The target was a TfoX N-terminal domain-containing protein from bacteria.

Target sequence: MTSDERYAELVKAYLIQPGVSQEGRGFGASSLRVGGRIFAMLSSSGQFVVKLPGRRVKELIASGDGDRFDPRGGRPLKEWLALRDSSSQDWDALTREALEFVRSNSS

Starting minibinder sequence: SERARLEAMLDFLEDVAYVGFMDEINFLKRQLKRSRISAGRRRLIERIISGYEEMIKAIIRVIKKYSQ

Computed backbone of the complex, before any changes:
Amino acid sequence: MTSDERYAELVKAYLIQPGVSQEGRGFGASSLRVGGRIFAMLSSSGQFVVKLPGRRVKELIASGDGDRFDPRGGRPLKEWLALRDSSSQDWDALTREALEFVRSNSS
Amino acid sequence: SERARLEAMLDFLEDVAYVGFMDEINFLKRQLKRSRISAGRRRLIERIISGYEEMIKAIIRVIKKYSQ
């Protein structure tokens, strides 16, 4: 299963959640949002990216599962994890963590 | 407080504008890779990407200026 196919299945599962949306852009391109804030996306290179608490991002880096998302180089984002292709982390579990994190921070 | 409101707005700016603009660039770059497109359309998409890149630079400057 390609990263695009895997992400498309996640999108289908999460669009039914209350307040979750995907801005219409076509196949495989749109971020998942709750309350207007992004919590998951797929990069142009097919990397899975999620918004997580800084402590959780550090844990996943230490376990070798990912890196801080740094889309322009030189400014790594503390609460955004880019998951490595080699990671065995469950994308659904990470997406659930991200949804709850962003949802709890929404006013 | 005024400081707390500023920090909330900077967080919003980073997450919605900066990361959101990167999502738009990702989409446009995939379009360049996945479909046969005319030279004119390619140039248009590349100009739009360049515009997003300039907006991202401006956003980063604002975040840096007001994060002190």

All structures and binding outcomes described here were computed by a model, and none was measured.

The first variant combined the binder mutations Y18Q and G20A, and predicted affinity fell. Binder Y18, on helix 1, had rested against target P71, R72 and L77, while G20 only grazed target R33 and I38. The variant could not be placed reliably on the target. Losing the aromatic ring or crowding the glycine site could each have been responsible.

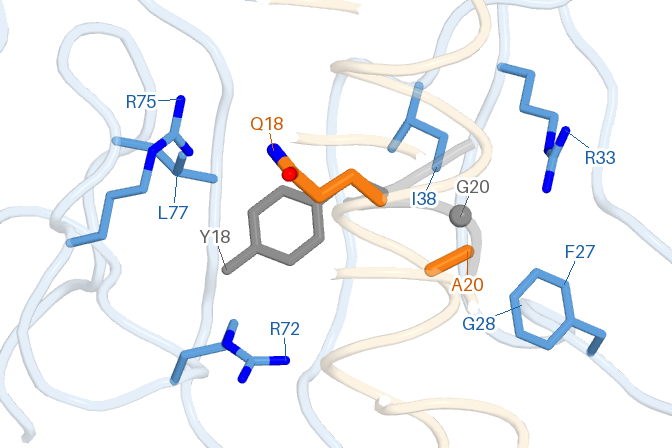
Y18Q and G20A near target R33, I38, R72 and L77, with old side chains in gray, new ones in orange and target residues in blue. Each close-up shows one of several predicted models, with close polar atoms joined by dashes; the text counts only contacts that most of the models share.

With E14K and K29R, both on helix 1, the binder was less likely to bind, by the model. E14 had formed a salt bridge with target R75 and touched target L77, whereas K29 only brushed target S44. No dependable complex emerged. A lysine facing R75 would turn attraction into repulsion, a plausible cause, although the mutations were not separated.

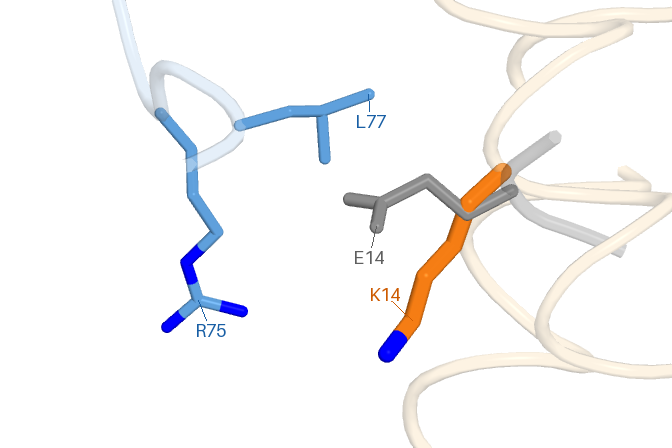
E14K beside target R75 and L77.

The pair A8K and F12H raised predicted affinity. On helix 1, A8 had made no lasting contact, and K8 only skimmed target N105 and S107; H12 lay against target R37, as F12 had. Elsewhere, binder D11 gained a salt bridge to target K51 and binder V19 met target F69, while contacts with target P71 and S31 were lost. Neither mutation could be credited alone. This variant became the parent sequence, the base for further mutations.

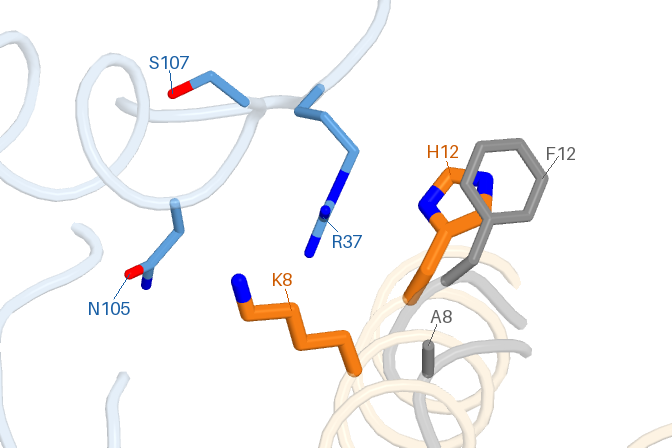
F12H and A8K with target R37, N105 and S107.

Predicted affinity fell when H12N and E24P were introduced. H12 had leaned on target R37, and E24 had lightly touched target F27, but the variant had no trustworthy pose. Proline lacks the backbone NH needed for helical hydrogen bonding, so it may have distorted helix 1; a cost from H12N was also possible.

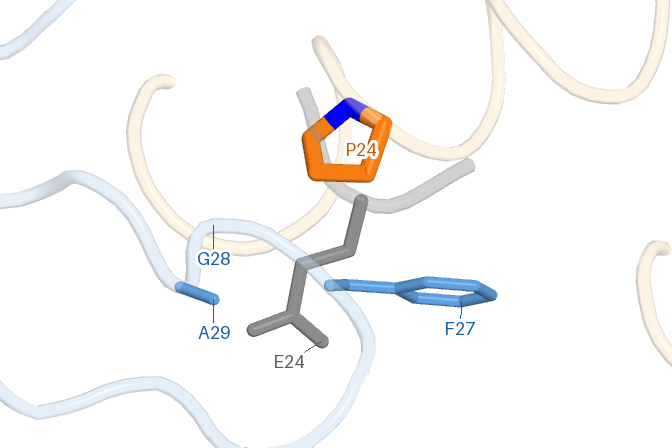
E24P next to target F27, G28 and A29.

A variant carrying E24D and I56L was less likely to bind than the parent sequence, by the model. D24 sat more firmly against target F27 than E24 had and hydrogen-bonded to the backbone of target G28. On helix 2, L56 lost the faint contact of I56 with target R72. These contacts did not readily explain the decline.

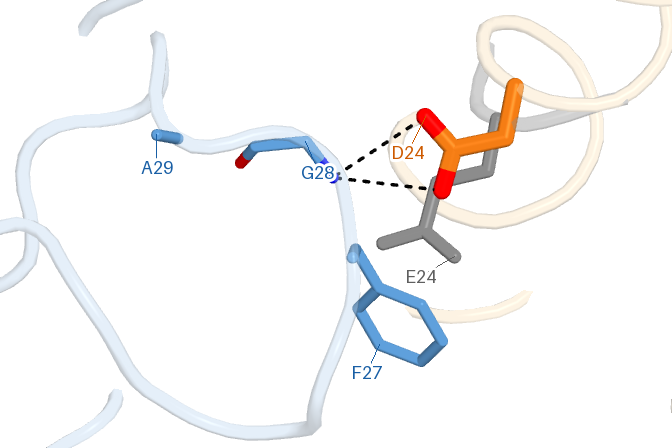
E24D alongside target F27, G28 and A29.

Combining D15E with L28V made predicted affinity fall sharply. On helix 1, D15 had formed a salt bridge with target K51 and a hydrogen bond with target W80, while L28 lay against target F27. The model found no convincing arrangement for the variant. Glutamate keeps the charge but reaches farther, and valine is shorter than leucine and less suited to helices, so either conservative change could have spoiled the fit.

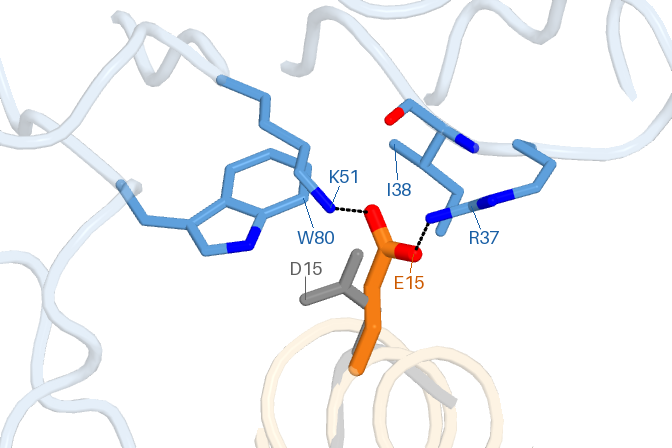
D15E among target R37, I38, K51 and W80.

D15W together with Y18Q left the binder far less likely to bind, by the model. Tryptophan removed the charge that had paired with target K51 and added bulk beside target W80. Glutamine removed the ring that had lain against target R72, R75 and L77. Both losses were plausible causes, and no reliable pose remained to distinguish them.

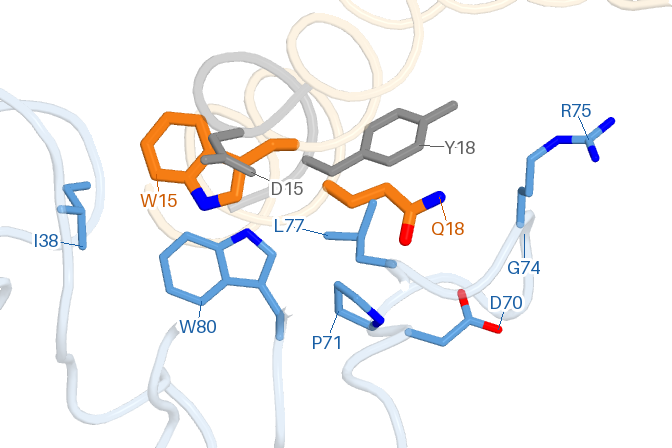
D15W and Y18Q with target I38, P71, R75, L77 and W80.

The mutations E24M and Y52L brought a large fall in predicted affinity. In the parent sequence, E24 only grazed target F27, and Y52 on helix 2 had no persistent target contact, so the interface offered little explanation. The variant's placement was uncertain, and an effect on the binder's own fold was one possibility.

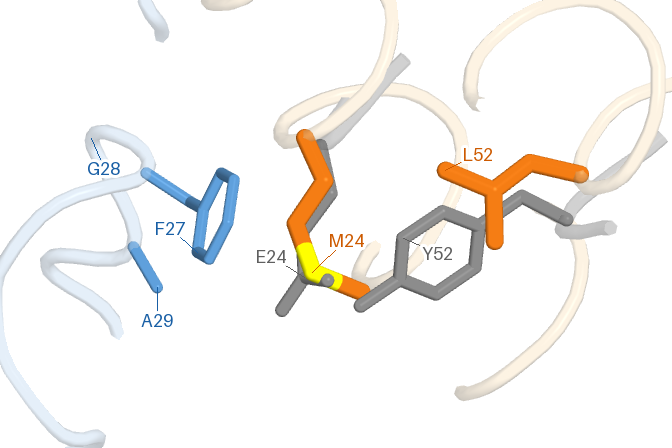
E24M and Y52L with target F27, G28 and A29.

With D23E and N26Y on helix 1, predicted affinity rose. D23 had contacted target M41, S43 and S44; in a shifted pose, E23 kept M41 and hydrogen-bonded to the backbone of target S30 and S31. N26 had bonded to the backbone of target P71, whereas Y26 nestled against target M41, S43, S44 and F69, a partly nonpolar patch that plausibly suited a ring. Binder D11 and V19 lost their recently gained contacts. This comparison did not apportion the benefit, and both mutations entered the parent sequence.

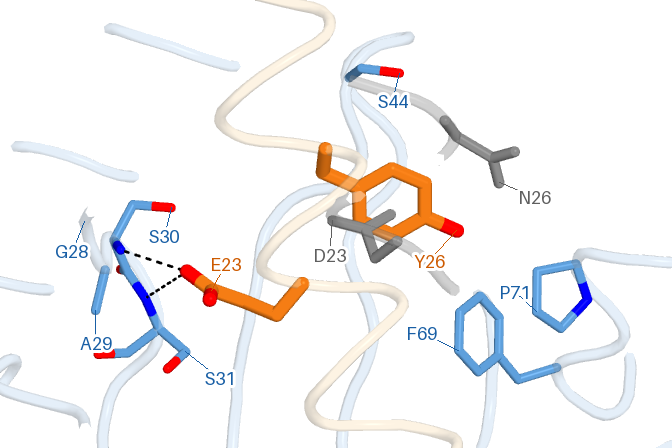
D23E and N26Y amid target S30, S31, S44, F69 and P71.

Pairing Y18F with E24M made binding far less likely, by the model. Y18 had rested on target P71, R72 and L77, and E24 by now hydrogen-bonded to the backbone of target G26 and F27. No credible complex was obtained. Methionine cannot reproduce a carboxylate's hydrogen bonds, but the missing tyrosine hydroxyl might also have mattered.

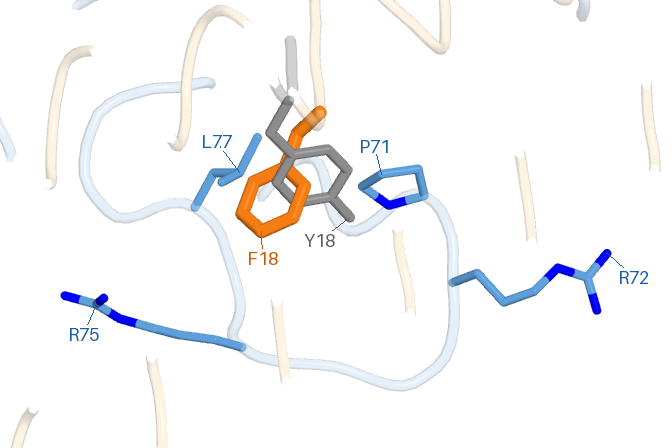
Y18F beside target P71, R72, R75 and L77.

The single mutation R30D lowered predicted affinity. Binder R30, on helix 1, had hydrogen-bonded to target S30 and the backbone of target L42 while touching target S44. D30 held no stable contact, the pose moved, and binder Y18 and M22 left target P71. Aspartate was probably too short, and it could not replace arginine as a hydrogen-bond donor.

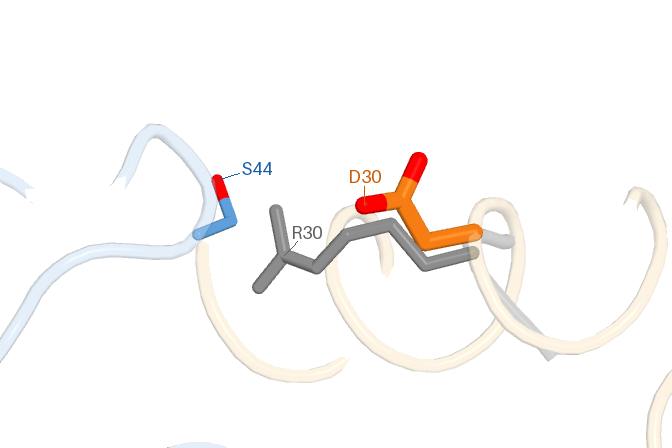
R30D near target S44, with the old binder laid onto the new pose.

With F27T and I48L, predicted affinity dropped steeply. Binder F27 on helix 1 had covered target F27 and G28, and binder I48 on helix 2 had also met target F27. T27 retained only the contact with target F27, and L48 made no lasting contact. Together, the mutations seemed to strip nonpolar cover from the target's ring.

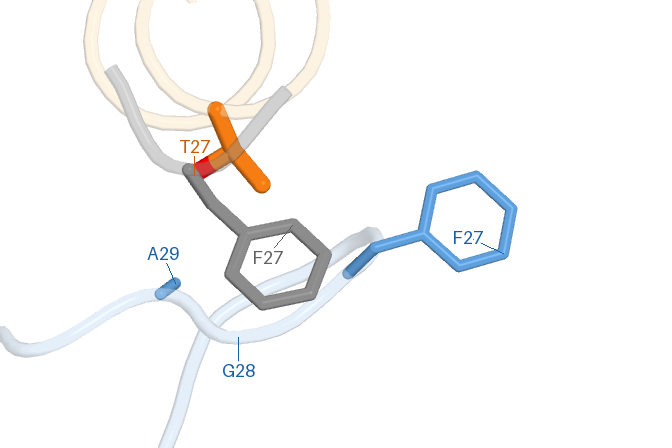
Binder mutation F27T against target F27, G28 and A29.

The variant with D15A and Y26W was much less likely to bind, by the model. Alanine could not keep the polar bonds from D15 to target K51 and W80, and tryptophan may have been too large for the site of Y26 against target M41, S43, S44 and F69. Without a reliable pose, neither explanation could be confirmed.

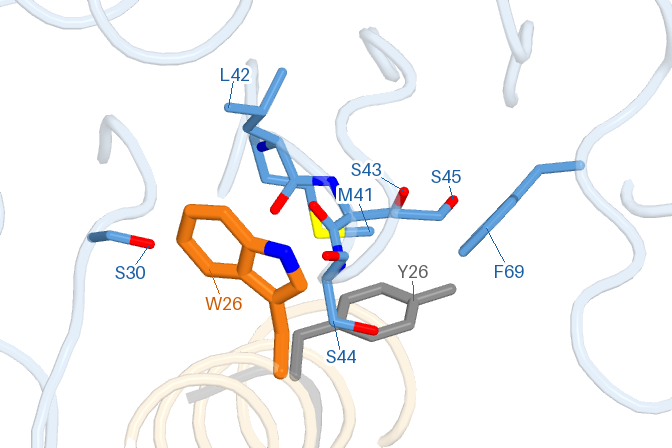
Y26W near target M41, S43, S44 and F69, with the variant laid onto the earlier design's pose.

When D15T was combined with K33M, predicted affinity fell a long way. D15 had engaged target K51 and W80, and K33 on helix 1 had hydrogen-bonded to the backbone of target S44. The variant could not be positioned with confidence. Every replacement of D15 had now fared badly, suggesting a need for a short, negative side chain, although each came with a second mutation.

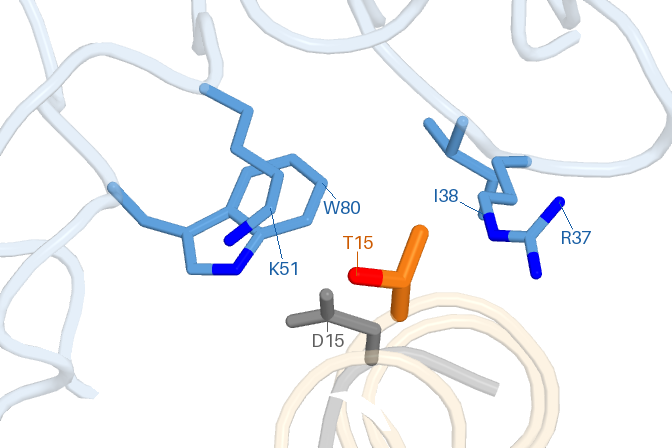
D15T with target R37, I38, K51 and W80.

The reversion E23D made predicted affinity rise greatly. E23 had bonded to the backbone of target S30 and S31 and touched target M41. D23 hydrogen-bonded to both serines, lay against target I38 and formed a salt bridge with target R33. The shorter side chain apparently placed its charge better in this polar site. The variant became the parent sequence. It differed from the earlier A8K/F12H design only by N26Y, which showed that the tyrosine was favorable in the model without help from E23.

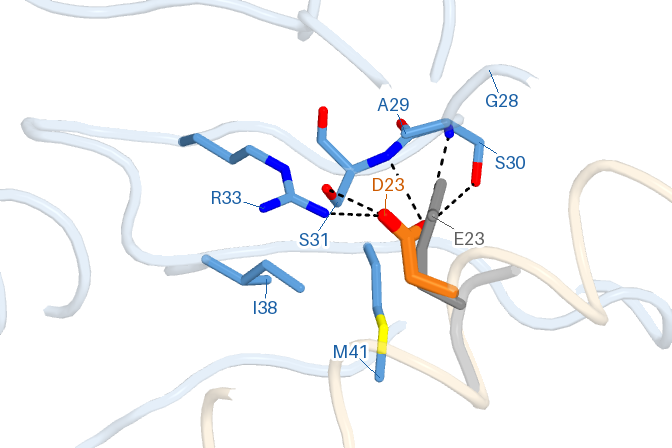
E23D among target S30, S31, R33, I38 and M41.

S67G left predicted affinity essentially unchanged. S67, at the end of helix 2, had hydrogen-bonded to target R75, which G67 only brushed. Binder E7 gained a salt bridge to that arginine, and binder I56 and I60 met target R72, perhaps compensating. The parent sequence kept S67.

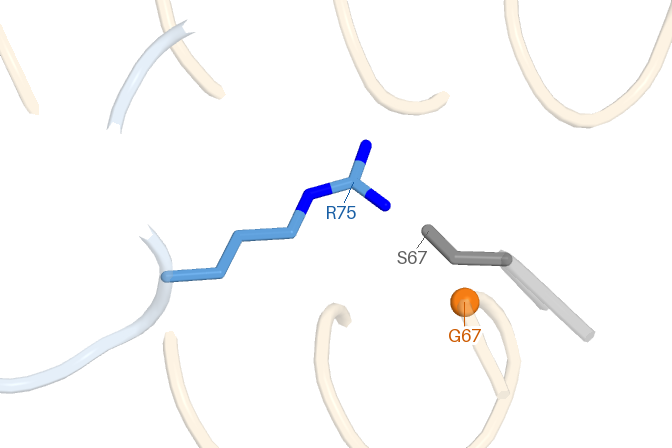
S67G beside target R75.

With E53S, the binder was about as likely to bind as before, by the model. The salt bridge from E53 on helix 2 to target R72 gave way to a hydrogen bond from serine, and binder K29 no longer sat close to the like charge of R72. A negative charge therefore seemed dispensable here, but the mutation was not carried forward.

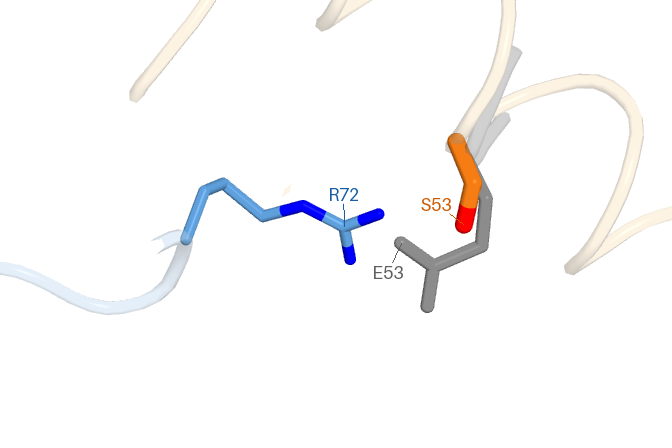
E53S next to target R72.

The combination of Y18D and Y26S was far less likely to bind, by the model. Y18 had spread across target P71, R72, R75 and L77 and hydrogen-bonded to the backbone of R72. D18 still touched target R72 and L77 and formed salt bridges with both arginines, but S26 kept only a glancing contact with target S44 from the patch that Y26 had covered. The pose shifted, and binder D23 lost its hydrogen bonds to target S31. The new charge pairs apparently could not make up for removing the two rings.

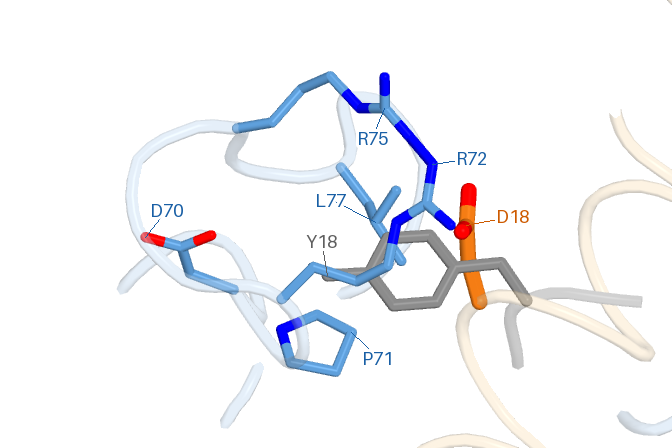
Y18D beside target P71, R72, R75 and L77.

E53P caused predicted affinity to fall sharply. Proline could not form the salt bridge to target R72, and no dependable pose was found. Since serine had been tolerated, charge loss was an unlikely explanation. More probably, proline disrupted helix 2, and its side chain also offered the arginine no hydrogen bond.

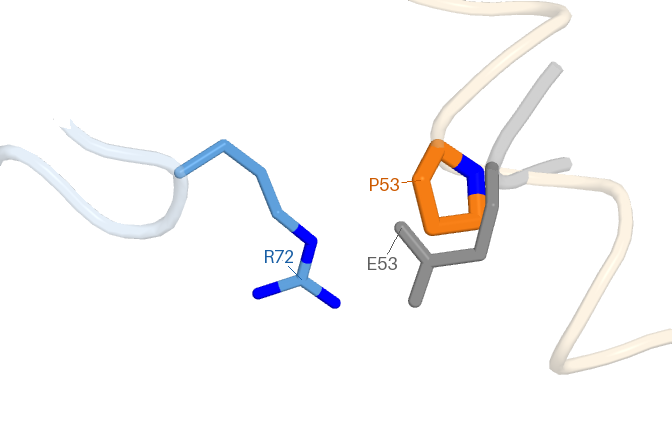
E53P near target R72, with the variant laid onto the earlier design's pose.

The best design overall was the variant produced by the E23D reversion. It differed from the starting sequence by A8K, F12H and N26Y, had a confidently modelled interface, and was far more likely to bind, by the model.

Final minibinder sequence: SERARLEKMLDHLEDVAYVGFMDEIYFLKRQLKRSRISAGRRRLIERIISGYEEMIKAIIRVIKKYSQ

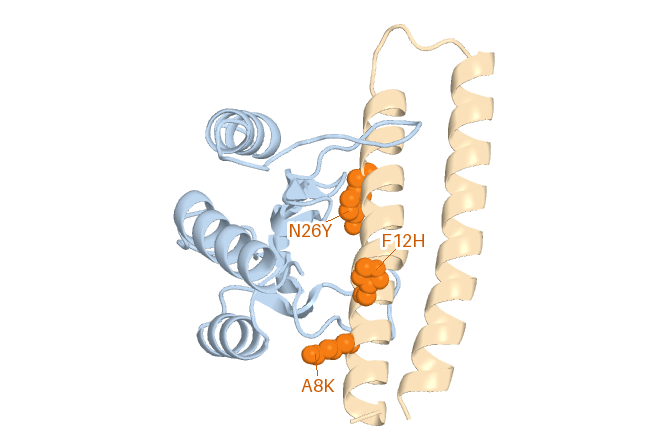
The whole final complex, with the target in pale blue, the binder in pale orange and the side chains changed by A8K, F12H and N26Y as orange spheres.

For this target, the predictions favored an interface carried mainly by binder helix 1. The clearest preferences were for tyrosine at position 26 against target M41, S43, S44 and F69, for aspartate over glutamate at 23 beside target S30, S31 and R33, and for a long hydrogen-bond donor, arginine, at 30. Paired mutations gave less direct support for binder D15 at target K51 and W80, binder E14 opposite target R75, and binder Y18 on the loop bearing target P71, R72 and L77. They also pointed to nonpolar cover for target F27 from binder F27, L28 and I48. Binder K8 and H12 were favored as a pair, and every variant that replaced binder E24 fared worse.

On helix 2, the model tolerated serine at 53 and glycine at 67. It disfavored variants that put proline within a helix, reversed the charge at binder position 14 or 30, replaced the aspartate at 15, or traded the interface rings for small polar side chains, even when new salt bridges formed.